# Antibody substitutions at a helical site on ribosomal protein L29

An exposed leucine sits amid charged and polar side chains at this mostly helical site on 50S ribosomal protein L29 from Chromatiaceae. The binder is an antibody Fv. All structures and binding outcomes here are computed predictions, not measurements.

Target: MEPQSSAAELSERKRRRIRLARLEADVAYFQARLEMIGEPRSANQLTQRKAFALLLKTVSTKVAKVQRERPG

Starting design: VH: EVQLVESGAEVKKPGSSVKVSCKASGGSISNYPMSWVRQAPGQGLEWMGRILAVADILRYAQKFQGRVTITADESTSTAYMELSSLRSEDTAVYYCARAHQLGHYNVMDYWGQGTTVTVSS VL: QSALTQPASVSGSLGQSVTISCTGTSSDVGYEGYVSWYQQHPGKAPNLMIYDTNRASGVSNRFSGSKSGNTASLTISGLQAEDEADYYCSSSSNIGPSVFGGGTKLTVL

Computed backbone of the complex, before any changes:
Amino acid sequence: MEPQSSAAELSERKRRRIRLARLEADVAYFQARLEMIGEPRSANQLTQRKAFALLLKTVSTKVAKVQRERPG
Amino acid sequence: EVQLVESGAEVKKPGSSVKVSCKASGGSISNYPMSWVRQAPGQGLEWMGRILAVADILRYAQKFQGRVTITADESTSTAYMELSSLRSEDTAVYYCARAHQLGHYNVMDYWGQGTTVTVSS
Amino acid sequence: QSALTQPASVSGSLGQSVTISCTGTSSDVGYEGYVSWYQQHPGKAPNLMIYDTNRASGVSNRFSGSKSGNTASLTISGLQAEDEADYYCSSSSNIGPSVFGGGTKLTVL
Repeated sequence: MEPQSSAAELSERKRRRIRLARLEADVAYFQARLEMIGEPRSANQLTQRKAFALLLKTVSTKVAKVQRERPG
Repeated sequence: EVQLVESGAEVKKPGSSVKVSCKASGGSISNYPMSWVRQAPGQGLEWMGRILAVADILRYAQKFQGRVTITADESTSTAYMELSSLRSEDTAVYYCARAHQLGHYNVMDYWGQGTTVTVSS
Repeated sequence: QSALTQPASVSGSLGQSVTISCTGTSSDVGYEGYVSWYQQHPGKAPNLMIYDTNRASGVSNRFSGSKSGNTASLTISGLQAEDEADYYCSSSSNIGPSVFGGGTKLTVL
């Protein structure tokens, strides 16, 4: 049971979904890179792990922000 | 093979706090999301929150925001969940759970045995 | 968080099939939701059965998951006595909060 939304509301929901989809693609990529590294065995792998962990946290913050703009 | 062992049962008074531990053996917790789920007697499962330790990413269910704190100690492969301002309705079994892969972030594949927390006057 | 709606109970006879539904909003199931299914026997921790459309390791091919619109479904074919348990769906966006459905008690007749 959902009330009928105005055209402006439907467009904003679509734009929000597109923003989330792009952010979640970045999440998936950074997760995959972290999974490939696993437990680092070299200084290079440790540096990469730290970099992808930071990137993942940054994107996670953006996802949380977009989710709070319009609950739903 | 990962095994999750939780701390023992607790009896608490209303208004106090409880901290449940979840130690992983046979694997690491750093790269794998760790969730906390509770189940009150005769009730369904209720997700409380999740931590990804390697990136320090935390998510809490809105119901518990402000009362729950989830942490991890990577050196001991142990996750913790602390629930404050306890009420009788917080009486439940508390489970920890881990994903088997990072890319399955929201999946709860390995489960602890559960920790019974009883909140009574 | 939006609730996921499951029937309180379902039943089926030995050897038959049952389907358990899990209905939410578009944000819980549909465009962004990843749905998993858990089986719980009395006094035991839950066990992962299905994540998205994949069976968890060691899970019989009698269990399958599907999704259409805002409804995810768990289908159990060739019902056996040990399938009698509570079943929960869970949904979340990747990296977002999770939510469980209310659970479904399966009775095998």

Numbering is sequential along each chain, not by an antibody scheme. Binder residues carry VH or VL, and unprefixed residues belong to the target. Each mutant is compared with the parent sequence, meaning the best design so far.

Initially, CDR-H1 hydrogen-bonds to the Gly38–Glu39 loop, CDR-H2 lies along the helix from Arg49 to Ser60, and CDR-H3 covers Gln31 and Leu34. VL reaches Arg17, Val27 and Val63.

## 1. VH A55W and VH I57K

In CDR-H2, VH Ala55 rests on Ala53, and VH Ile57 lies against Leu56, Lys57 and Ser60. The modelled interface deteriorates sharply, leaving no reliable pose. Tryptophan may be too bulky, and lysine may be repelled by Lys57.

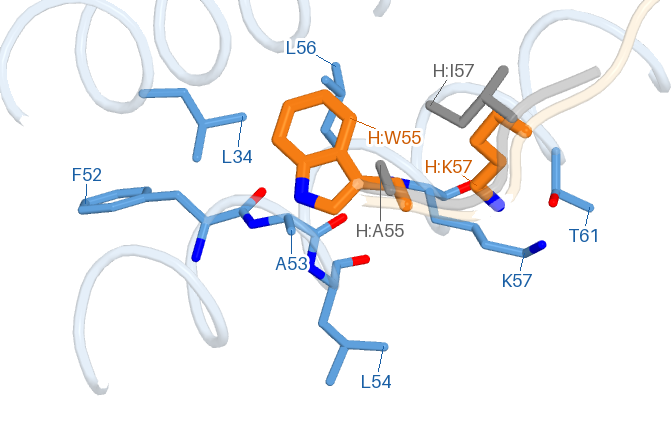
VH A55W and VH I57K overlaid on the parent pose near Ala53, Leu56 and Lys57, with old side chains gray, new ones orange and target residues blue. Only one of the repeated predictions is pictured each time, with dashes for its possible hydrogen bonds; the description keeps to bonds found in a majority of the models.

## 2. VH I57L and VL E32S

VH Ile57 contacts Leu56, Lys57 and Ser60, while VL Glu32 in CDR-L1 grazes Arg17 and Leu20. Predicted affinity decreases steeply, and the binder cannot be placed with confidence. Leucine keeps the hydrophobicity, but its different branching may fit the helix poorly.

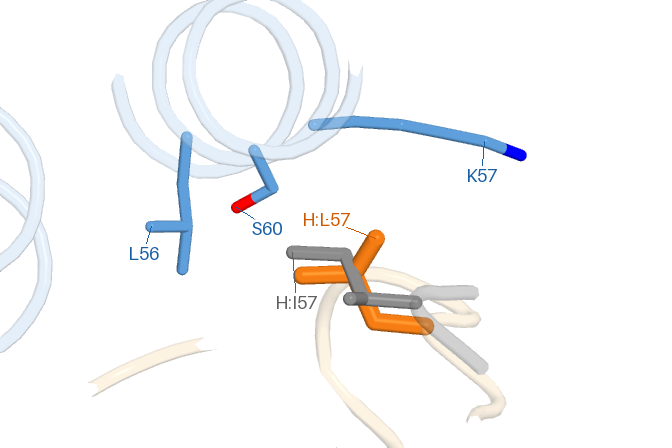
VH I57L beside Leu56, Lys57 and Ser60.

## 3. VL E32S

VL Glu32, at the edge of Arg17 and Leu20, now changes alone. Predicted affinity increases, and this becomes the parent sequence. The serine brushes Glu24, while VL Ile95 loses contact with Leu56. Removing a negative charge near Glu24 plausibly helps. The result also implicates VH I57L in mutant 2.

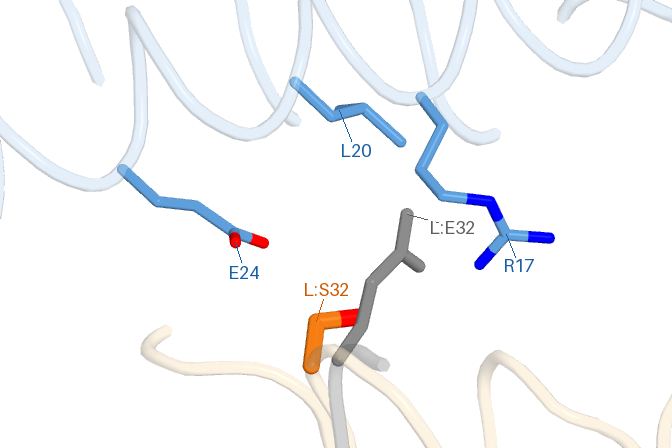
VL E32S with Arg17, Leu20 and Glu24.

## 4. VH H104K and VL S32Y

VH His104 in CDR-H3 has no persistent contact, and VL Ser32 just reaches Glu24. The modelled interface improves, and both substitutions carry forward.

The tyrosine lies against Arg17, Ile18 and Ala21, while the lysine skims Ala28. The pose shifts: VH Asn31 gains hydrogen bonds with Gln31 and Leu34, while the VH Asp56 salt bridge to Lys57 and hydrogen bonds from VH Gly103 and VL Asn94 disappear. Aromatic packing could explain the gain, though neither substitution is isolated.

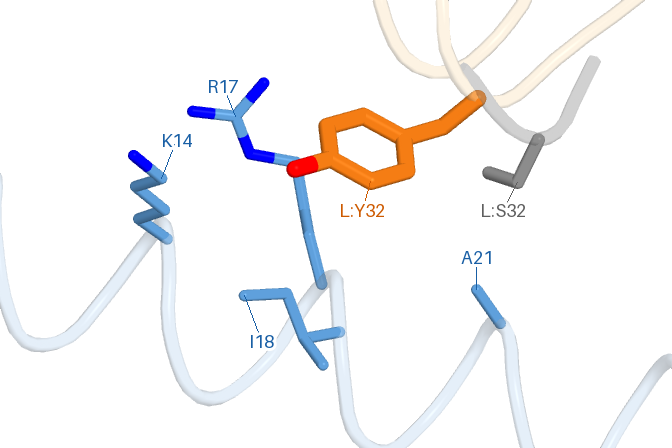
VL S32Y near Arg17, Ile18 and Ala21, with the old binder overlaid on the new pose.

## 5. VH R59K and VL Y32A

VH Arg59 in CDR-H2 hydrogen-bonds to Gln67, and VL Tyr32 covers Arg17, Ile18 and Ala21. The pair is predicted to be very harmful, and no dependable pose emerges. Alanine probably forfeits the ring's packing, and the shorter lysine may miss Gln67.

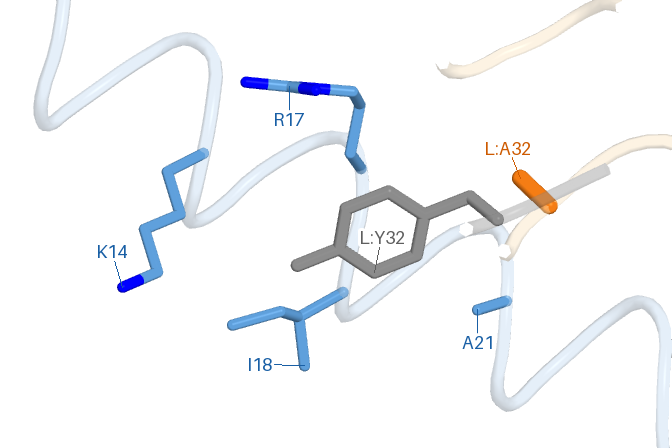
VL Y32A overlaid on the parent pose by Arg17, Ile18 and Ala21.

## 6. VH D56I and VL S26R

VH Asp56 hydrogen-bonds to Lys57 through its backbone, while VL Ser26 in CDR-L1 makes no lasting contact. Predicted affinity decreases greatly. The backbone bond survives, and the new arginine presses against Arg17. Repulsion there, or the loss of an acid beside Lys57, may be responsible.

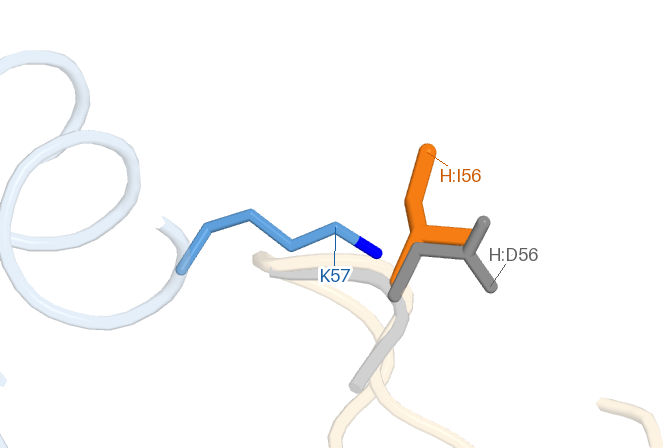
VH D56I next to Lys57.

## 7. VH N31T and VH V54Y

VH Asn31 in CDR-H1 hydrogen-bonds with Gln31, Leu34, Gly38 and Arg49, and VH Val54 nestles among Leu34, Arg49 and Ala53. The modelled interface deteriorates severely, with no trustworthy pose. Threonine may break the polar network, or tyrosine may overfill the valine's space.

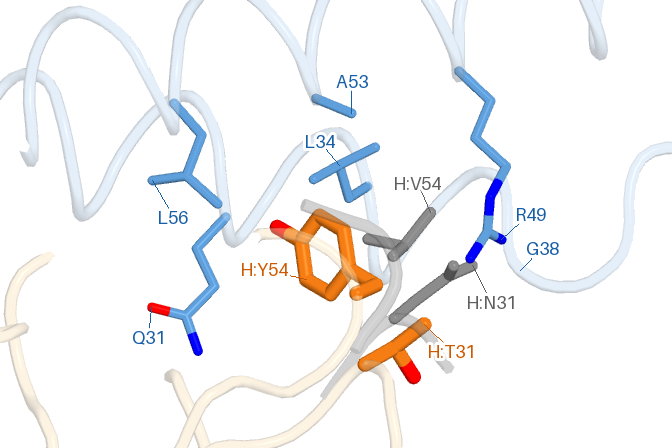
VH N31T and VH V54Y around Leu34, Gly38, Arg49 and Ala53.

## 8. VH P33N and VL S27Y

VH Pro33 in CDR-H1 sits against Gln31, and VL Ser27 in CDR-L1 grazes Arg17. The pair is predicted to be helpful and joins the parent sequence.

The tyrosine leans on Arg17, the asparagine only brushes Gln31, and VL Asn94 gains a backbone hydrogen bond to Glu24 plus packing against Glu24 and Ala28. Either the added ring or a backbone freed from proline could account for this.

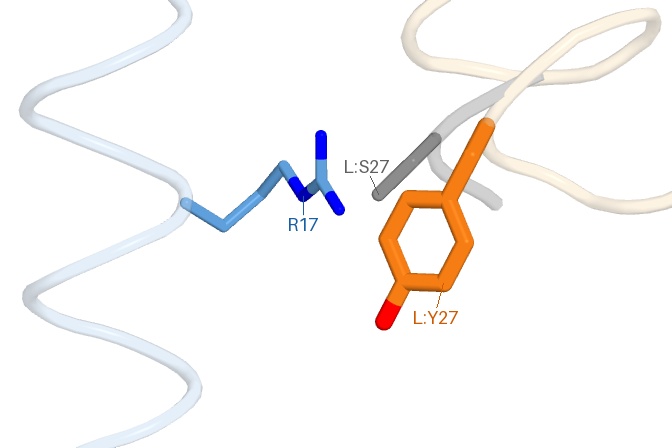
VL S27Y beside Arg17.

## 9. VH R59Q and VH G103D

VH Arg59 now only skims Gln67, as VH Gly103 in CDR-H3 does Ala28. Predicted affinity decreases sharply, and the pose is uncertain. The loop may need glycine's small size or flexibility, although losing the arginine could also matter.

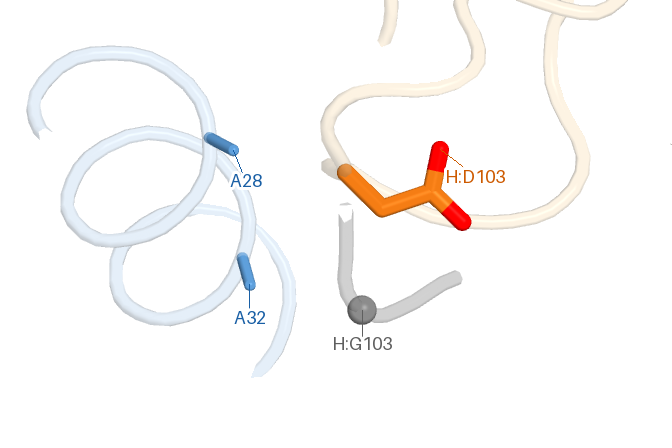
VH G103D overlaid on the parent pose near Ala28 and Ala32.

## 10. VL Y32F

VL Tyr32, which rests on Arg17, loses its hydroxyl. The substitution is predicted to be harmless but offers no gain, so tyrosine stays. Phenylalanine contacts Arg17 and Ala21, suggesting that the ring is what counts.

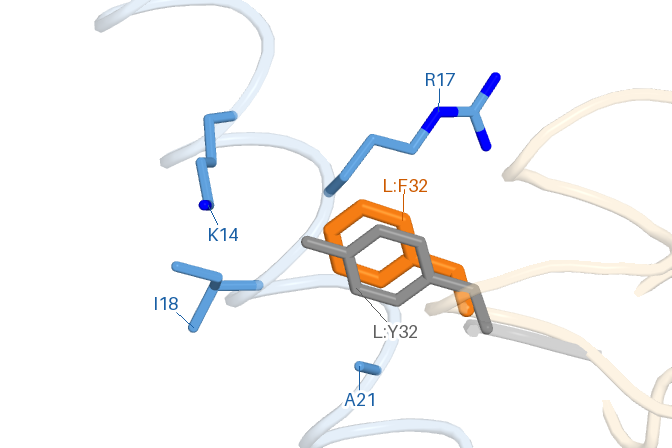
VL Y32F with Arg17, Ile18 and Ala21.

## 11. VH D56E and VH G103M

VH Asp56 has its backbone bond to Lys57, and VH Gly103 lightly touches Ala28. The modelled interface deteriorates badly, with no convincing placement. Methionine may crowd the loop, though the longer acid cannot be cleared of blame.

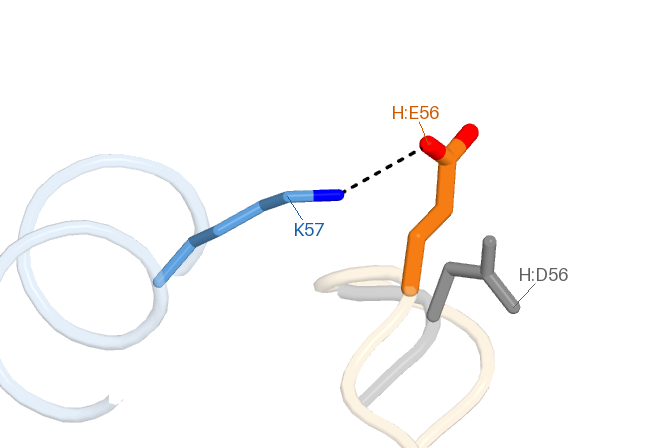
VH D56E beside Lys57.

## 12. VH L52I and VH G103Q

VH Leu52 in CDR-H2 meets Leu34, while VH Gly103 borders Ala28. This combination is predicted to be very harmful and gives no reliable pose. Isoleucine's branch near the backbone may disturb the packing. Glycine replacement is again a suspect, but has always come with another substitution.

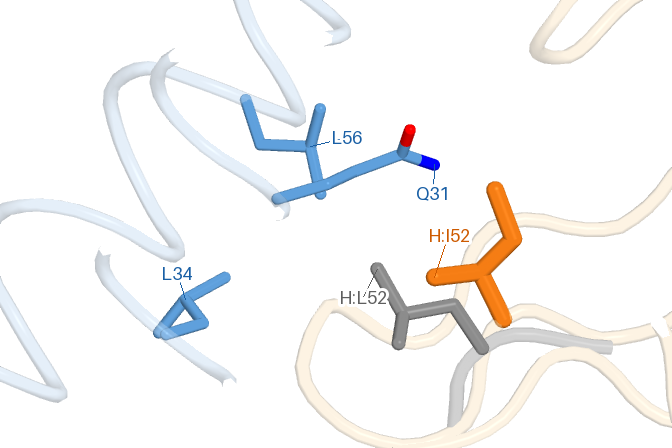
VH L52I among Gln31, Leu34 and Leu56.

## 13. VH V54L and VH H100L

VH Val54 contacts Leu34, Arg49 and Ala53, and VH His100 in CDR-H3 grazes Glu35. A large decrease in predicted affinity follows, and the pose is unresolved. As in mutant 7, the valine's space may not admit anything larger. A leucine near charged Glu35 could also be costly.

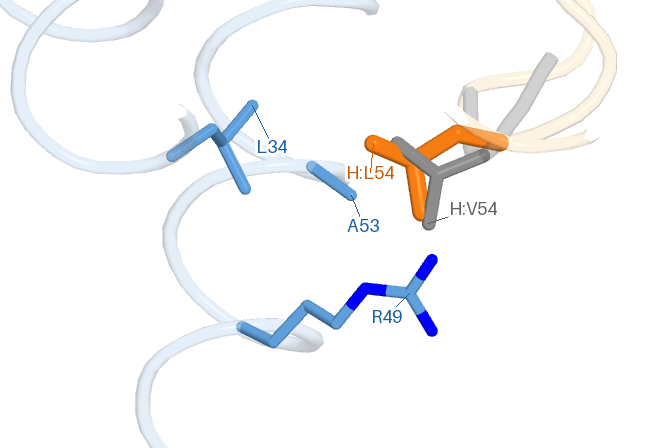
VH V54L with Leu34, Arg49 and Ala53.

## 14. VH R59L and VH Q101K

VH Arg59 brushes Gln67. VH Gln101 in CDR-H3 lies across Ala28, Gln31 and Ala32, its backbone bonded to Glu35. The modelled interface deteriorates greatly.

Lysine keeps that bond but forms no salt bridge, and the leucine finds no stable partner. VH Leu52 moves from Leu34 to Leu56, VL Asn94 loses its Glu24 hydrogen bond, and VL Ile95 leaves Leu20. The disturbance seems to spread across both chains.

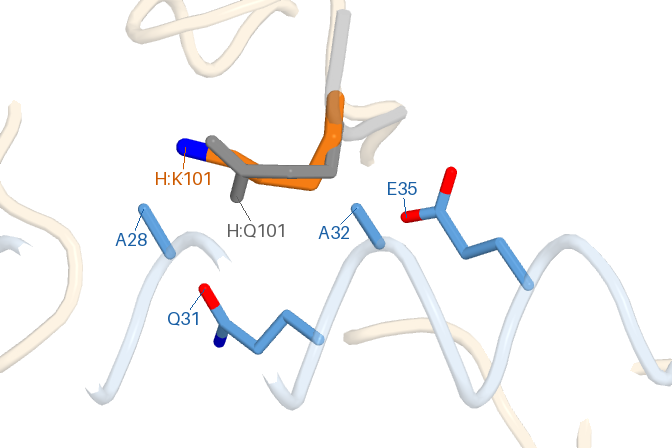
VH Q101K near Ala28, Gln31, Ala32 and Glu35.

## 15. VH N31E and VH Y32V

VH Asn31 hydrogen-bonds to the backbones of Leu34 and Gly38, and VH Tyr32 rests on Glu35. Predicted affinity decreases steeply.

Glutamate gains a salt bridge to Arg49 but loses those bonds and sits near Glu39, which loses its bond to VH Ser28. Valine still touches Glu35. A likely cost is replacing an amide, which donates hydrogen bonds, with an acid beside another acid.

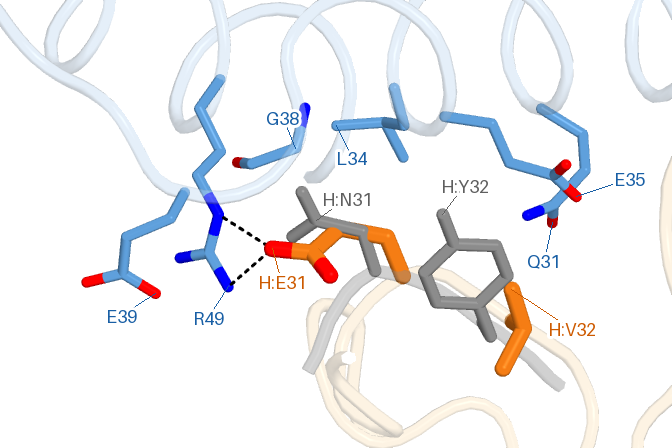
VH N31E and VH Y32V by Leu34, Glu35, Gly38, Glu39 and Arg49.

## 16. VH S28R and VH A99Y

VH Ser28 in CDR-H1 hydrogen-bonds to Glu39, and VH Ala99 in CDR-H3 just reaches Glu35. The pair is predicted to be strongly harmful, with no credible pose. Arginine's charge should suit Glu39, so added bulk at either position is a likelier cause.

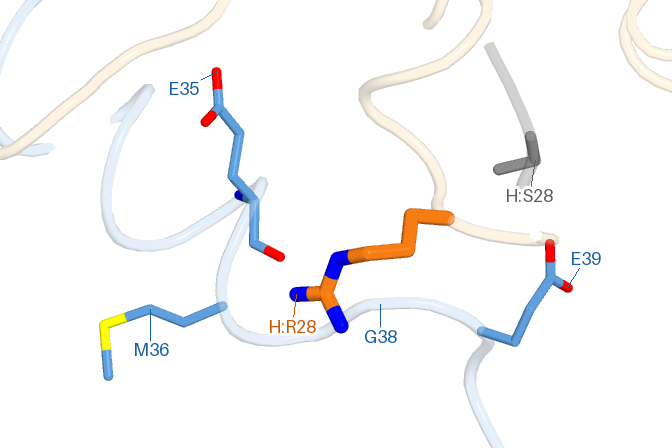
VH S28R overlaid on the parent pose near Glu35, Gly38 and Glu39.

## 17. VH N33E and VH H100K

VH Asn33 and VH His100 lightly touch Gln31 and Glu35, respectively. Predicted affinity is essentially unchanged, and the parent sequence stays. Both new residues keep those marginal contacts, perhaps too loose for their charges to matter.

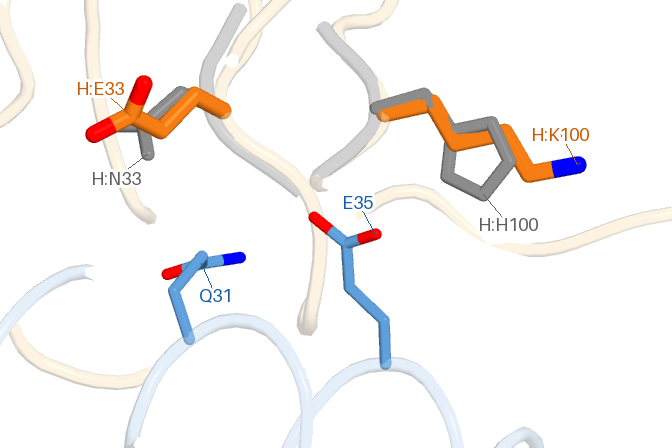
VH N33E and VH H100K with Gln31 and Glu35.

## 18. VL Y27S

VL Tyr27, lying against Arg17, reverts to serine. The modelled interface holds about level, so the parent sequence is retained. Serine only grazes Arg17, and VL Asn94 loses contact with Ala28. The ring appears dispensable, which points to VH P33N in mutant 8. Since mutant 17 tolerates glutamate there, removing proline may be what helps.

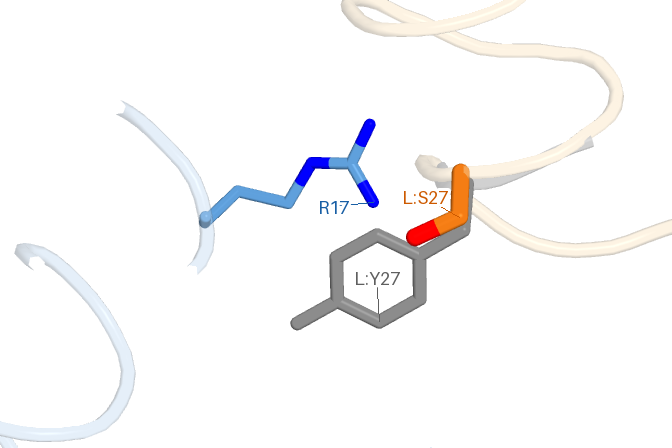
VL Y27S beside Arg17.

## What the target wants

The best design overall is mutant 8, which differs from the start by VH P33N, VH H104K, VL S27Y and VL E32Y. Its predicted affinity is far higher than the starting design's, and its interface is modelled with moderate confidence.

Final design: VH: EVQLVESGAEVKKPGSSVKVSCKASGGSISNYNMSWVRQAPGQGLEWMGRILAVADILRYAQKFQGRVTITADESTSTAYMELSSLRSEDTAVYYCARAHQLGKYNVMDYWGQGTTVTVSS VL: QSALTQPASVSGSLGQSVTISCTGTSYDVGYYGYVSWYQQHPGKAPNLMIYDTNRASGVSNRFSGSKSGNTASLTISGLQAEDEADYYCSSSSNIGPSVFGGGTKLTVL

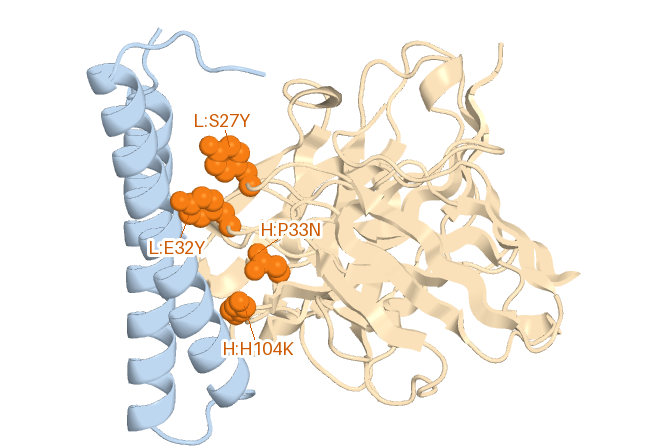
The final complex, with the target pale blue, the binder pale orange and side chains that differ from the start as orange spheres.

Around Leu34 and the Arg49–Ser60 helix, the predictions favor closely fitted aliphatic residues: VH Leu52, VH Val54, VH Ala55 and especially VH Ile57. From Gln31 to Glu39, they favor neutral hydrogen-bonding residues at VH Ser28, VH Asn31 and VH Gln101. In VL, they favor an aromatic ring at position 32 against Arg17, with VL Ser93 and VL Asn94 bonding to Glu24 and VL Ile95 covering Leu20, Val27 and Val63.

The predictions disfavor extra bulk or altered branching in CDR-H2, like charges beside Arg17, Glu24 or Glu39, and probably proline at VH position 33. They also favor keeping VH Asp56, VH Arg59 and VH Gly103 despite their modest contacts. Most of these preferences rest on paired substitutions, so the contribution of each residue remains an inference.